# A nanobody against EutQ, one side chain at a time

The target was EutQ, an ethanolamine utilization protein from Pseudomonadota. The binding site spanned several strands, their neighboring loops and a helix near the C-terminus.

Target sequence: MSARVIKAADVEMTHRGGPPGIARVGRAISPDLSPSMAAGFAEFDGCEVEWTVLYDEIVYVIEGEFRLGTKDGELTAQAGDVMWIPEGTSLVYRGTKARIFYTVHPGNWKDRLAE

Starting nanobody: QVQLQESGGGLVQPGGSLRLSCAASGDVSSIILMGWYRQSPGKQRELVATILSDGDTDHVYSVKGRFTISRENAKNAWYLQMNSLKPEDTGVYYCHAITRAFRKSWGQGTQVTVSS

The predicted pose of the binder on its target:
Amino acid sequence: MSARVIKAADVEMTHRGGPPGIARVGRAISPDLSPSMAAGFAEFDGCEVEWTVLYDEIVYVIEGEFRLGTKDGELTAQAGDVMWIPEGTSLVYRGTKARIFYTVHPGNWKDRLAE
Amino acid sequence: QVQLQESGGGLVQPGGSLRLSCAASGDVSSIILMGWYRQSPGKQRELVATILSDGDTDHVYSVKGRFTISRENAKNAWYLQMNSLKPEDTGVYYCHAITRAFRKSWGQGTQVTVSS
């Protein structure tokens, strides 16, 4: 395995939420490249996406406003902010013209679901 | 709590098709991920496909292009469409649910046998 660049323009964004609004996700680093870390980009604009993370997640906000609904209230992050989302967090992803970089650990979390 | 019941297994010839169903009852709205697993004779149970509550699906390499996981929200049912079946697909197939509270539930399994 050698270090490499994955160009943002080469990351295929696929639909993940909406209407109303839109959410998209694009994987940049997947389990076949790295079992320990996965990473990609996501976009959220006026869309609510419910999930519970089965991994630890770090988000860096590239642009716009990224929000995370939790049982204890809503967290808001602006461009340049970092958000930490520990495994087990039940959440709602929201955003206003938001583009984020995310990374998760472990990257091969789907292989561990039965445990 | 979630209870799962698989159906649709059976005996089929190589190249044939089967559609497995997983019916869920109980706190179904809490399910965030459903998976299909299989266990071949003498082997450990292995993941086949997943579907997340946001609609994202994934399939292991050995079944990609042949099997398709799907969901029918109105019936609280999940499916595994299995096409172009091979003898190595023989095994017991289980559905597995994970809820937002991290509770995990298995179905009882359904036997799939691919044989001449």

Numbering runs sequentially along each chain, without an antibody scheme. The starting binder's CDR2 faced the target's basic Arg16, Arg27 and Lys110. Its CDR1 and CDR3 lay against target Trp51, Thr52 and Leu54 and helix residues Trp109 and Leu113, while its framework met target Ala114.

Every structure and binding effect described here was predicted by computer, not measured. Each trial mutated the template, meaning the best binder so far, and was compared with it.

## CDR3 beside the helix

Trial 1 made p.Lys104Ser in CDR3, where the lysine hydrogen-bonded to the backbone of target Leu113 and Glu115. Predicted binding was weaker. The mutant could not be placed reliably on the target, but serine was probably too short to reach that backbone.

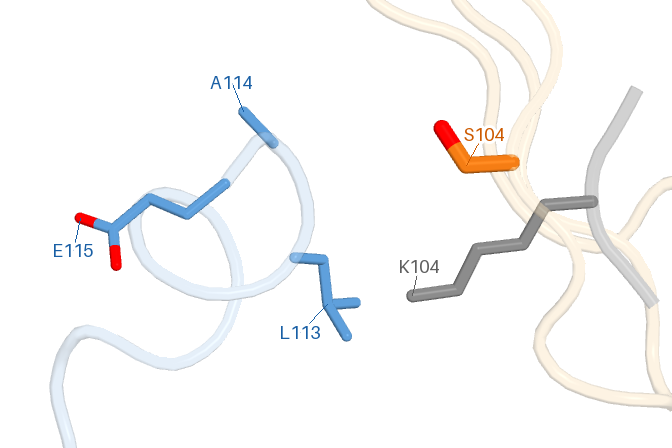
The p.Lys104Ser mutation near target Leu113, Ala114 and Glu115, with the old side chain gray, the new one orange and target residues blue. These views use one predicted model apiece and draw its polar contacts as dashes; some don't hold up in repeat predictions, and the text doesn't count them.

Trial 2 combined p.Arg100Ala + p.Lys104Tyr, replacing the same lysine and an arginine that only grazed target Glu50, Thr52 and Ser90. The pair was predicted to be damaging. Again no trustworthy binding geometry emerged. Losing positive charge near target glutamates may have hurt, though neither mutation could be singled out.

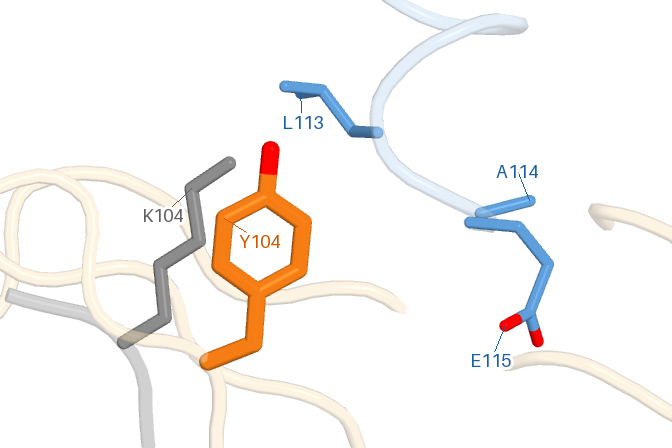
The p.Lys104Tyr mutation beside target Leu113, Ala114 and Glu115.

## CDR2 and the basic patch

Trial 3 introduced p.Asp56Trp. This CDR2 aspartate lay against target Arg16 and formed salt bridges with Arg16, Arg27 and Lys110. Predicted affinity rose, and the mutant became the template. The tryptophan packed on target Arg16 and Val25 and hydrogen-bonded to the His15 backbone, while binder Tyr37 and Thr50 gained hydrogen bonds to target Lys110. A broad ring covering an arginine may have been worth more than exposed salt bridges, which compete with water.

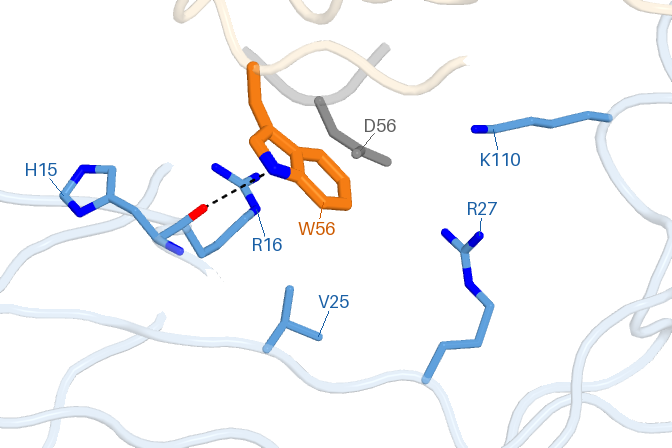
The p.Asp56Trp mutation among target His15, Arg16, Val25, Arg27 and Lys110.

In trial 4, p.Thr50Pro replaced the binder threonine that packed against and hydrogen-bonded to target Lys110. The result was inferior by the score, and its placement on the target was uncertain. Proline lacks both a hydroxyl and a backbone NH, so it may have removed that bond and distorted the base of CDR2.

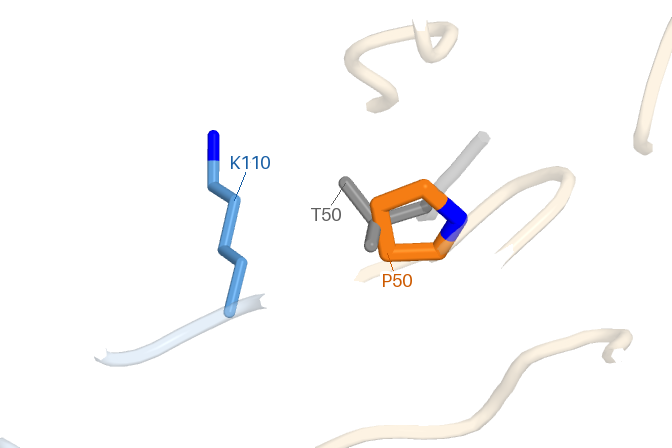
The p.Thr50Pro mutation next to target Lys110.

Trial 5 paired p.Leu52Glu + p.Phe102Val. The binder's leucine rested on target Trp51, and its CDR3 phenylalanine covered target Thr52, Leu54, Glu87 and Gly88. Predicted binding was stronger, so both mutations were carried forward. Binder Glu52 still touched Trp51 and added a salt bridge to target Arg16, while the smaller Val102 touched target Leu54. Binder Arg100 also paired with target Glu50. An acid beside the basic patch was a plausible benefit, but this trial could not divide the credit.

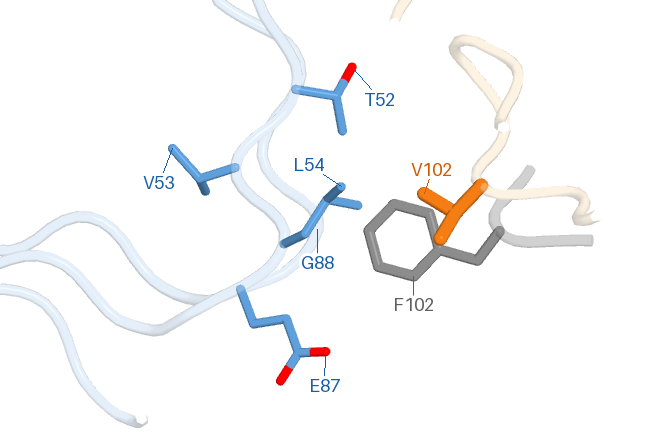
The p.Phe102Val mutation by target Thr52, Leu54, Glu87 and Gly88.

Trial 6 made p.Asp58Glu, lengthening an acid that formed salt bridges with target Arg27 and Lys110. The mutation was predicted to be advantageous and joined the template. Glu58 kept the Lys110 bridge and packed on target Pro31, and the nanobody shifted. Binder Leu33, Tyr37 and Leu47 gained packing on target Lys110, Leu113 and Asp111 respectively, while binder Glu52 now paired with target Arg27 and Lys110. The extra methylene probably let the charge stay paired as the framework settled against the helix.

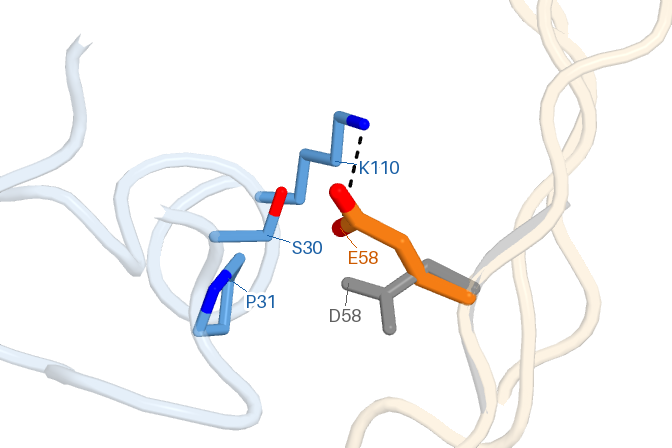
The p.Asp58Glu mutation near target Ser30, Pro31 and Lys110, with the old binder overlaid on the new pose.

Trial 7 applied p.Trp56Ser + p.Glu58Gly. The tryptophan now lay on target Arg27, and the glutamate engaged target Pro31 and Lys110. Predicted affinity fell sharply. Neither small replacement held a lasting contact, and the binder moved, losing Tyr37's hold on the helix. Removing a ring and a charge together probably left CDR2 poorly anchored.

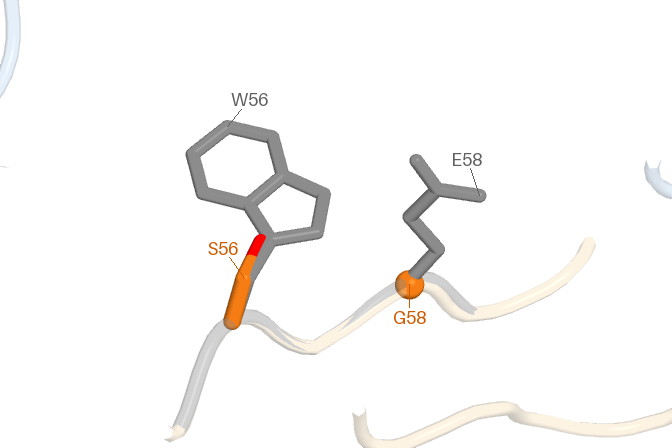
The p.Trp56Ser + p.Glu58Gly mutations, with the old binder overlaid on the new pose and no target residue near enough to draw.

## CDR3 and the tryptophan patch

Trial 8 tested p.Val102Asn, at a valine that by now nestled against target Trp51, Thr52 and Leu54. Predicted binding weakened. Asparagine kept only the Thr52 contact, although binder Ser53 gained a hydrogen bond to target Arg16. A polar amide was probably a poor partner for this largely nonpolar patch.

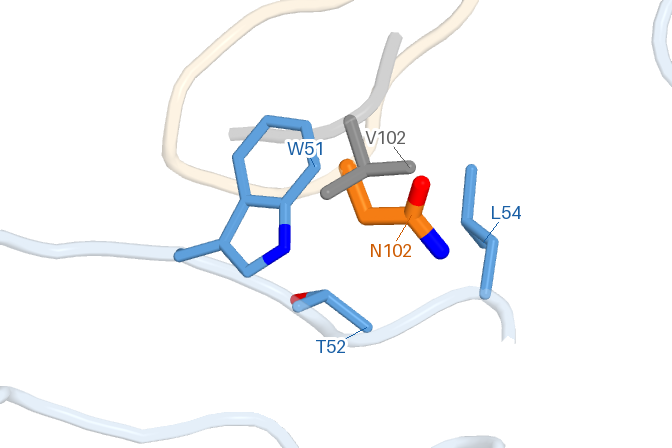
The p.Val102Asn mutation against target Trp51, Thr52 and Leu54.

In trial 9, p.Val102Leu put a larger hydrophobic residue in place of the valine on the same patch. This was far inferior by the score. Leucine only brushed target Thr52, Leu54 and Gly88, and the binder shifted, pulling its Leu33 off target Trp109 and Lys110. The position seemed to need valine's compact shape as well as its nonpolar character.

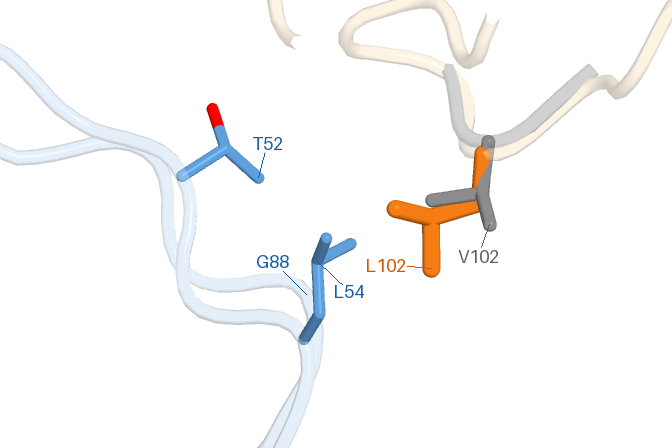
The p.Val102Leu mutation near target Thr52, Leu54 and Gly88, with the old binder overlaid on the new pose.

Trial 10 joined p.Trp56Ser + p.Val102Phe, changing the ring on target Arg27 and the valine on target Trp51, Thr52 and Leu54. The combination was predicted to be severely damaging. Phenylalanine regained its original contacts, but serine found no stable partner. The binder moved, and its Glu52 lost the bridge to target Arg27. Either the missing ring or the added CDR3 bulk could have been responsible.

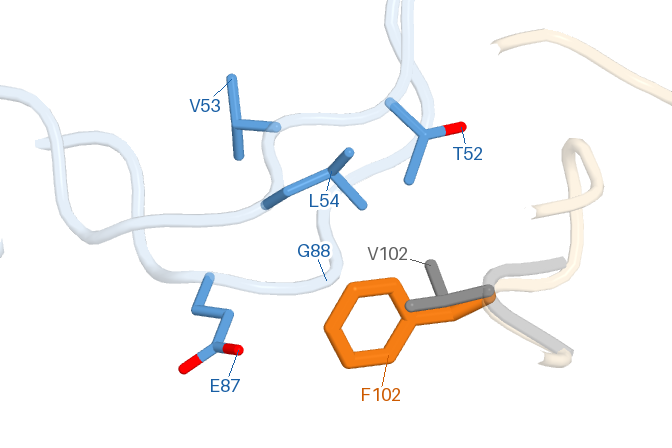
The p.Val102Phe mutation by target Thr52, Leu54, Glu87 and Gly88, with the old binder overlaid on the new pose.

## Around the target's Arg27 and Lys110

Trial 11 made p.Glu58Val, replacing the acid that touched target Pro31 and paired with Lys110. Predicted binding was much weaker. Valine scarcely reached target Arg27 or Lys110, and binder Leu33, Tyr37 and Leu47 lost their recently gained helix packing as the pose changed. A short, neutral side chain apparently could not hold that arrangement.

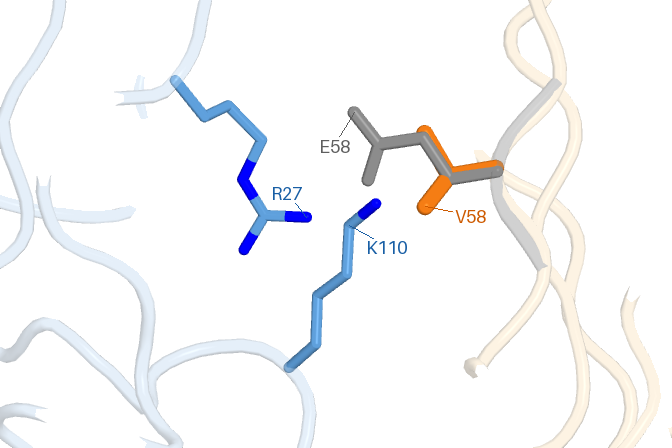
The p.Glu58Val mutation near target Arg27 and Lys110, with the old binder overlaid on the new pose.

Trial 12 combined p.Glu52Leu + p.Val102Ile. The glutamate bridged target Arg27 and Lys110, and the valine sat on target Trp51, Thr52 and Leu54. Predicted affinity dropped steeply. In a shifted pose, binder Leu52 packed on target Trp51 and Ile102 kept only target Leu54. Lost charge pairing was a likely cause, though isoleucine's extra bulk could have contributed.

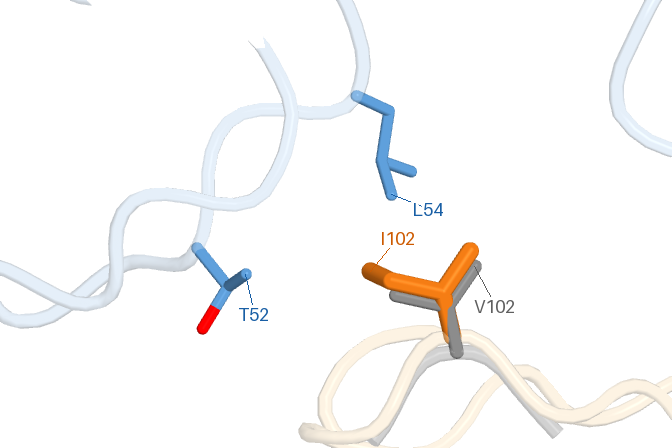
The p.Val102Ile mutation beside target Thr52 and Leu54, with the old binder overlaid on the new pose.

Trial 13, p.Trp56Asp, restored the starting residue in place of the ring lying on target Arg27. The reversion was predicted to be highly damaging. Aspartate formed a salt bridge with Arg27, yet binder Leu33 and Tyr37 lost helix packing, and binder Asp54 lost its hydrogen bond to target Thr14. As in trial 3, a broad surface seemed more useful here than a complementary charge.

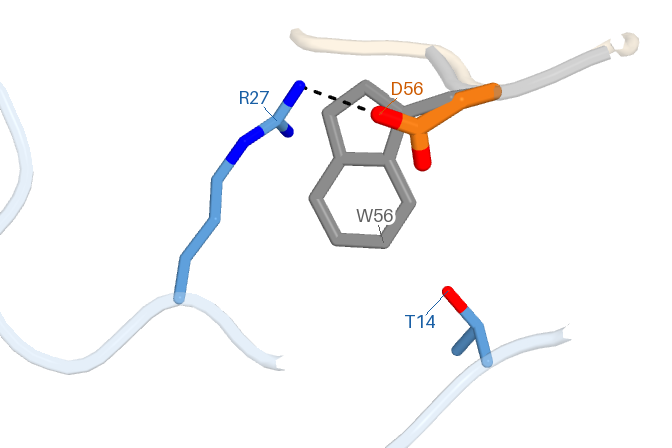
The p.Trp56Asp mutation near target Thr14 and Arg27, with the old binder overlaid on the new pose.

Trial 14 made p.Glu52Leu alone, removing the acid between target Arg27 and Lys110. The mutant was greatly inferior by the score. Leucine turned to target Trp51, the binder shifted, and its Tyr37 lost both packing and a hydrogen bond at the helix. This mutation alone was therefore enough for a large loss like trial 12's, probably because leucine offered the basic residues no countercharge.

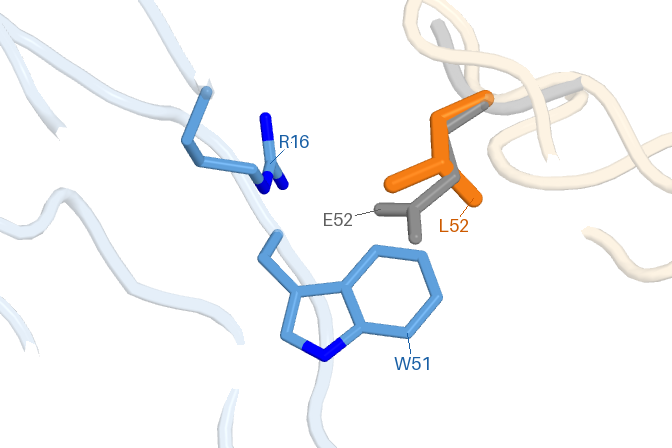
The p.Glu52Leu mutation by target Arg16 and Trp51, with the old binder overlaid on the new pose.

In trial 15, p.Glu52Gln swapped that same bridging acid for an amide of similar size. Predicted binding was far weaker. Glutamine hydrogen-bonded to target Arg16 and touched Trp51, while the binder shifted and lost helix packing. With the shape nearly unchanged, the negative charge looked like the important feature.

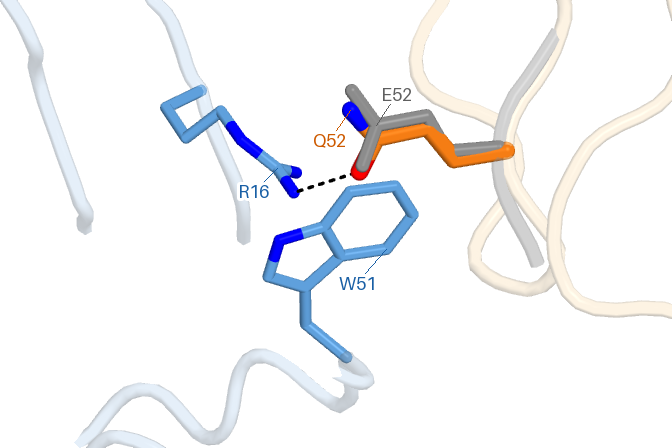
The p.Glu52Gln mutation by target Arg16 and Trp51, with the old binder overlaid on the new pose.

Trial 16 introduced p.Glu58Tyr at the glutamate contacting target Pro31 and Lys110. Predicted affinity fell a long way. Tyrosine still packed on Pro31, but the Lys110 salt bridge was gone, and binder Asp54 lost bonds to target Thr14 and Arg27. Covering the proline apparently could not make up for the missing charge.

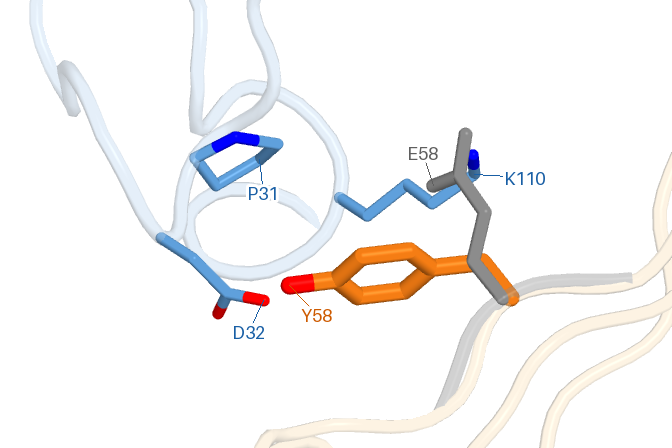
The p.Glu58Tyr mutation among target Pro31, Asp32 and Lys110, with the old binder overlaid on the new pose.

Trial 17 paired p.Glu52Asp + p.Arg100His. The glutamate linked target Arg27 and Lys110, and the arginine rested on target Glu50. Together the mutations were predicted to be very damaging. Binder Asp52 paired with target Arg16 instead, His100 hydrogen-bonded to target Thr52, and helix packing was lost as the binder moved. Aspartate may have been too short to span the glutamate's partners, but the histidine's share was unknown.

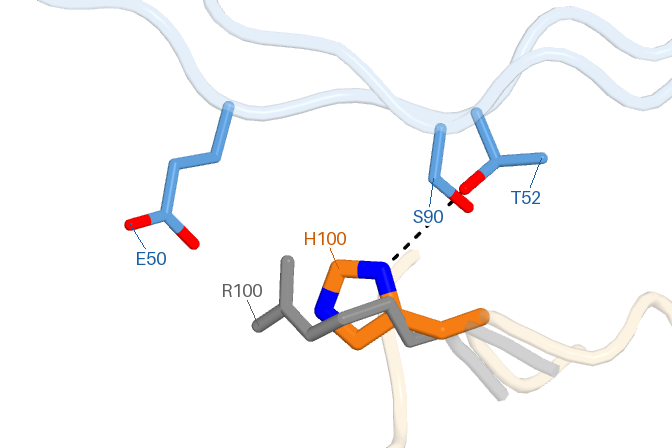
The p.Arg100His mutation near target Glu50, Thr52 and Ser90, with the old binder overlaid on the new pose.

## The whole interface

The best design came from trial 6 and carried p.Leu52Glu + p.Asp56Trp + p.Asp58Glu + p.Phe102Val. Its predicted binding was far stronger than the starting nanobody's, although confidence in the modelled interface was only moderate.

Final nanobody: QVQLQESGGGLVQPGGSLRLSCAASGDVSSIILMGWYRQSPGKQRELVATIESDGWTEHVYSVKGRFTISRENAKNAWYLQMNSLKPEDTGVYYCHAITRAVRKSWGQGTQVTVSS

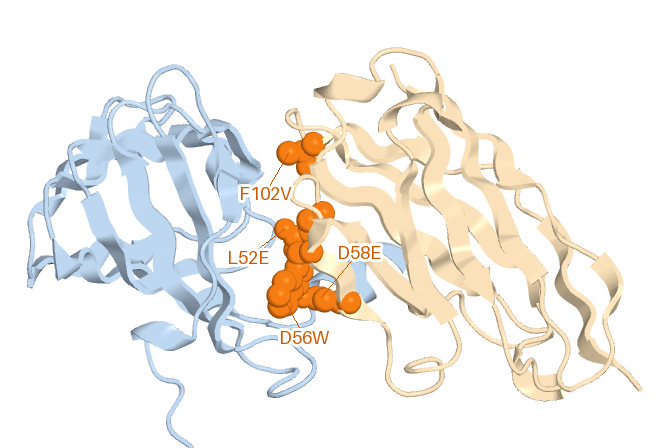
The final complex, with the target pale blue, the binder pale orange and side chains differing from the start shown as orange spheres.

The predictions favored long acids at binder positions 52 and 58, with Glu52 between target Arg27 and Lys110, and Glu58 reaching Lys110 beside Pro31. They favored a broad aromatic at binder position 56, lying on target Arg27, and a compact valine at 102, against target Trp51, Thr52 and Leu54. Binder Leu33, Tyr37 and Leu47 supplied packing on the target's helix, which was repeatedly lost when CDR2 mutants fared badly.

The changes to avoid, by these predictions, were neutral residues at binder 52 or 58, a shorter acid at 58 and possibly 52, aspartate at 56, and asparagine or leucine at 102. Proline at binder 50 was also disfavored, as was serine for Lys104 in the starting design.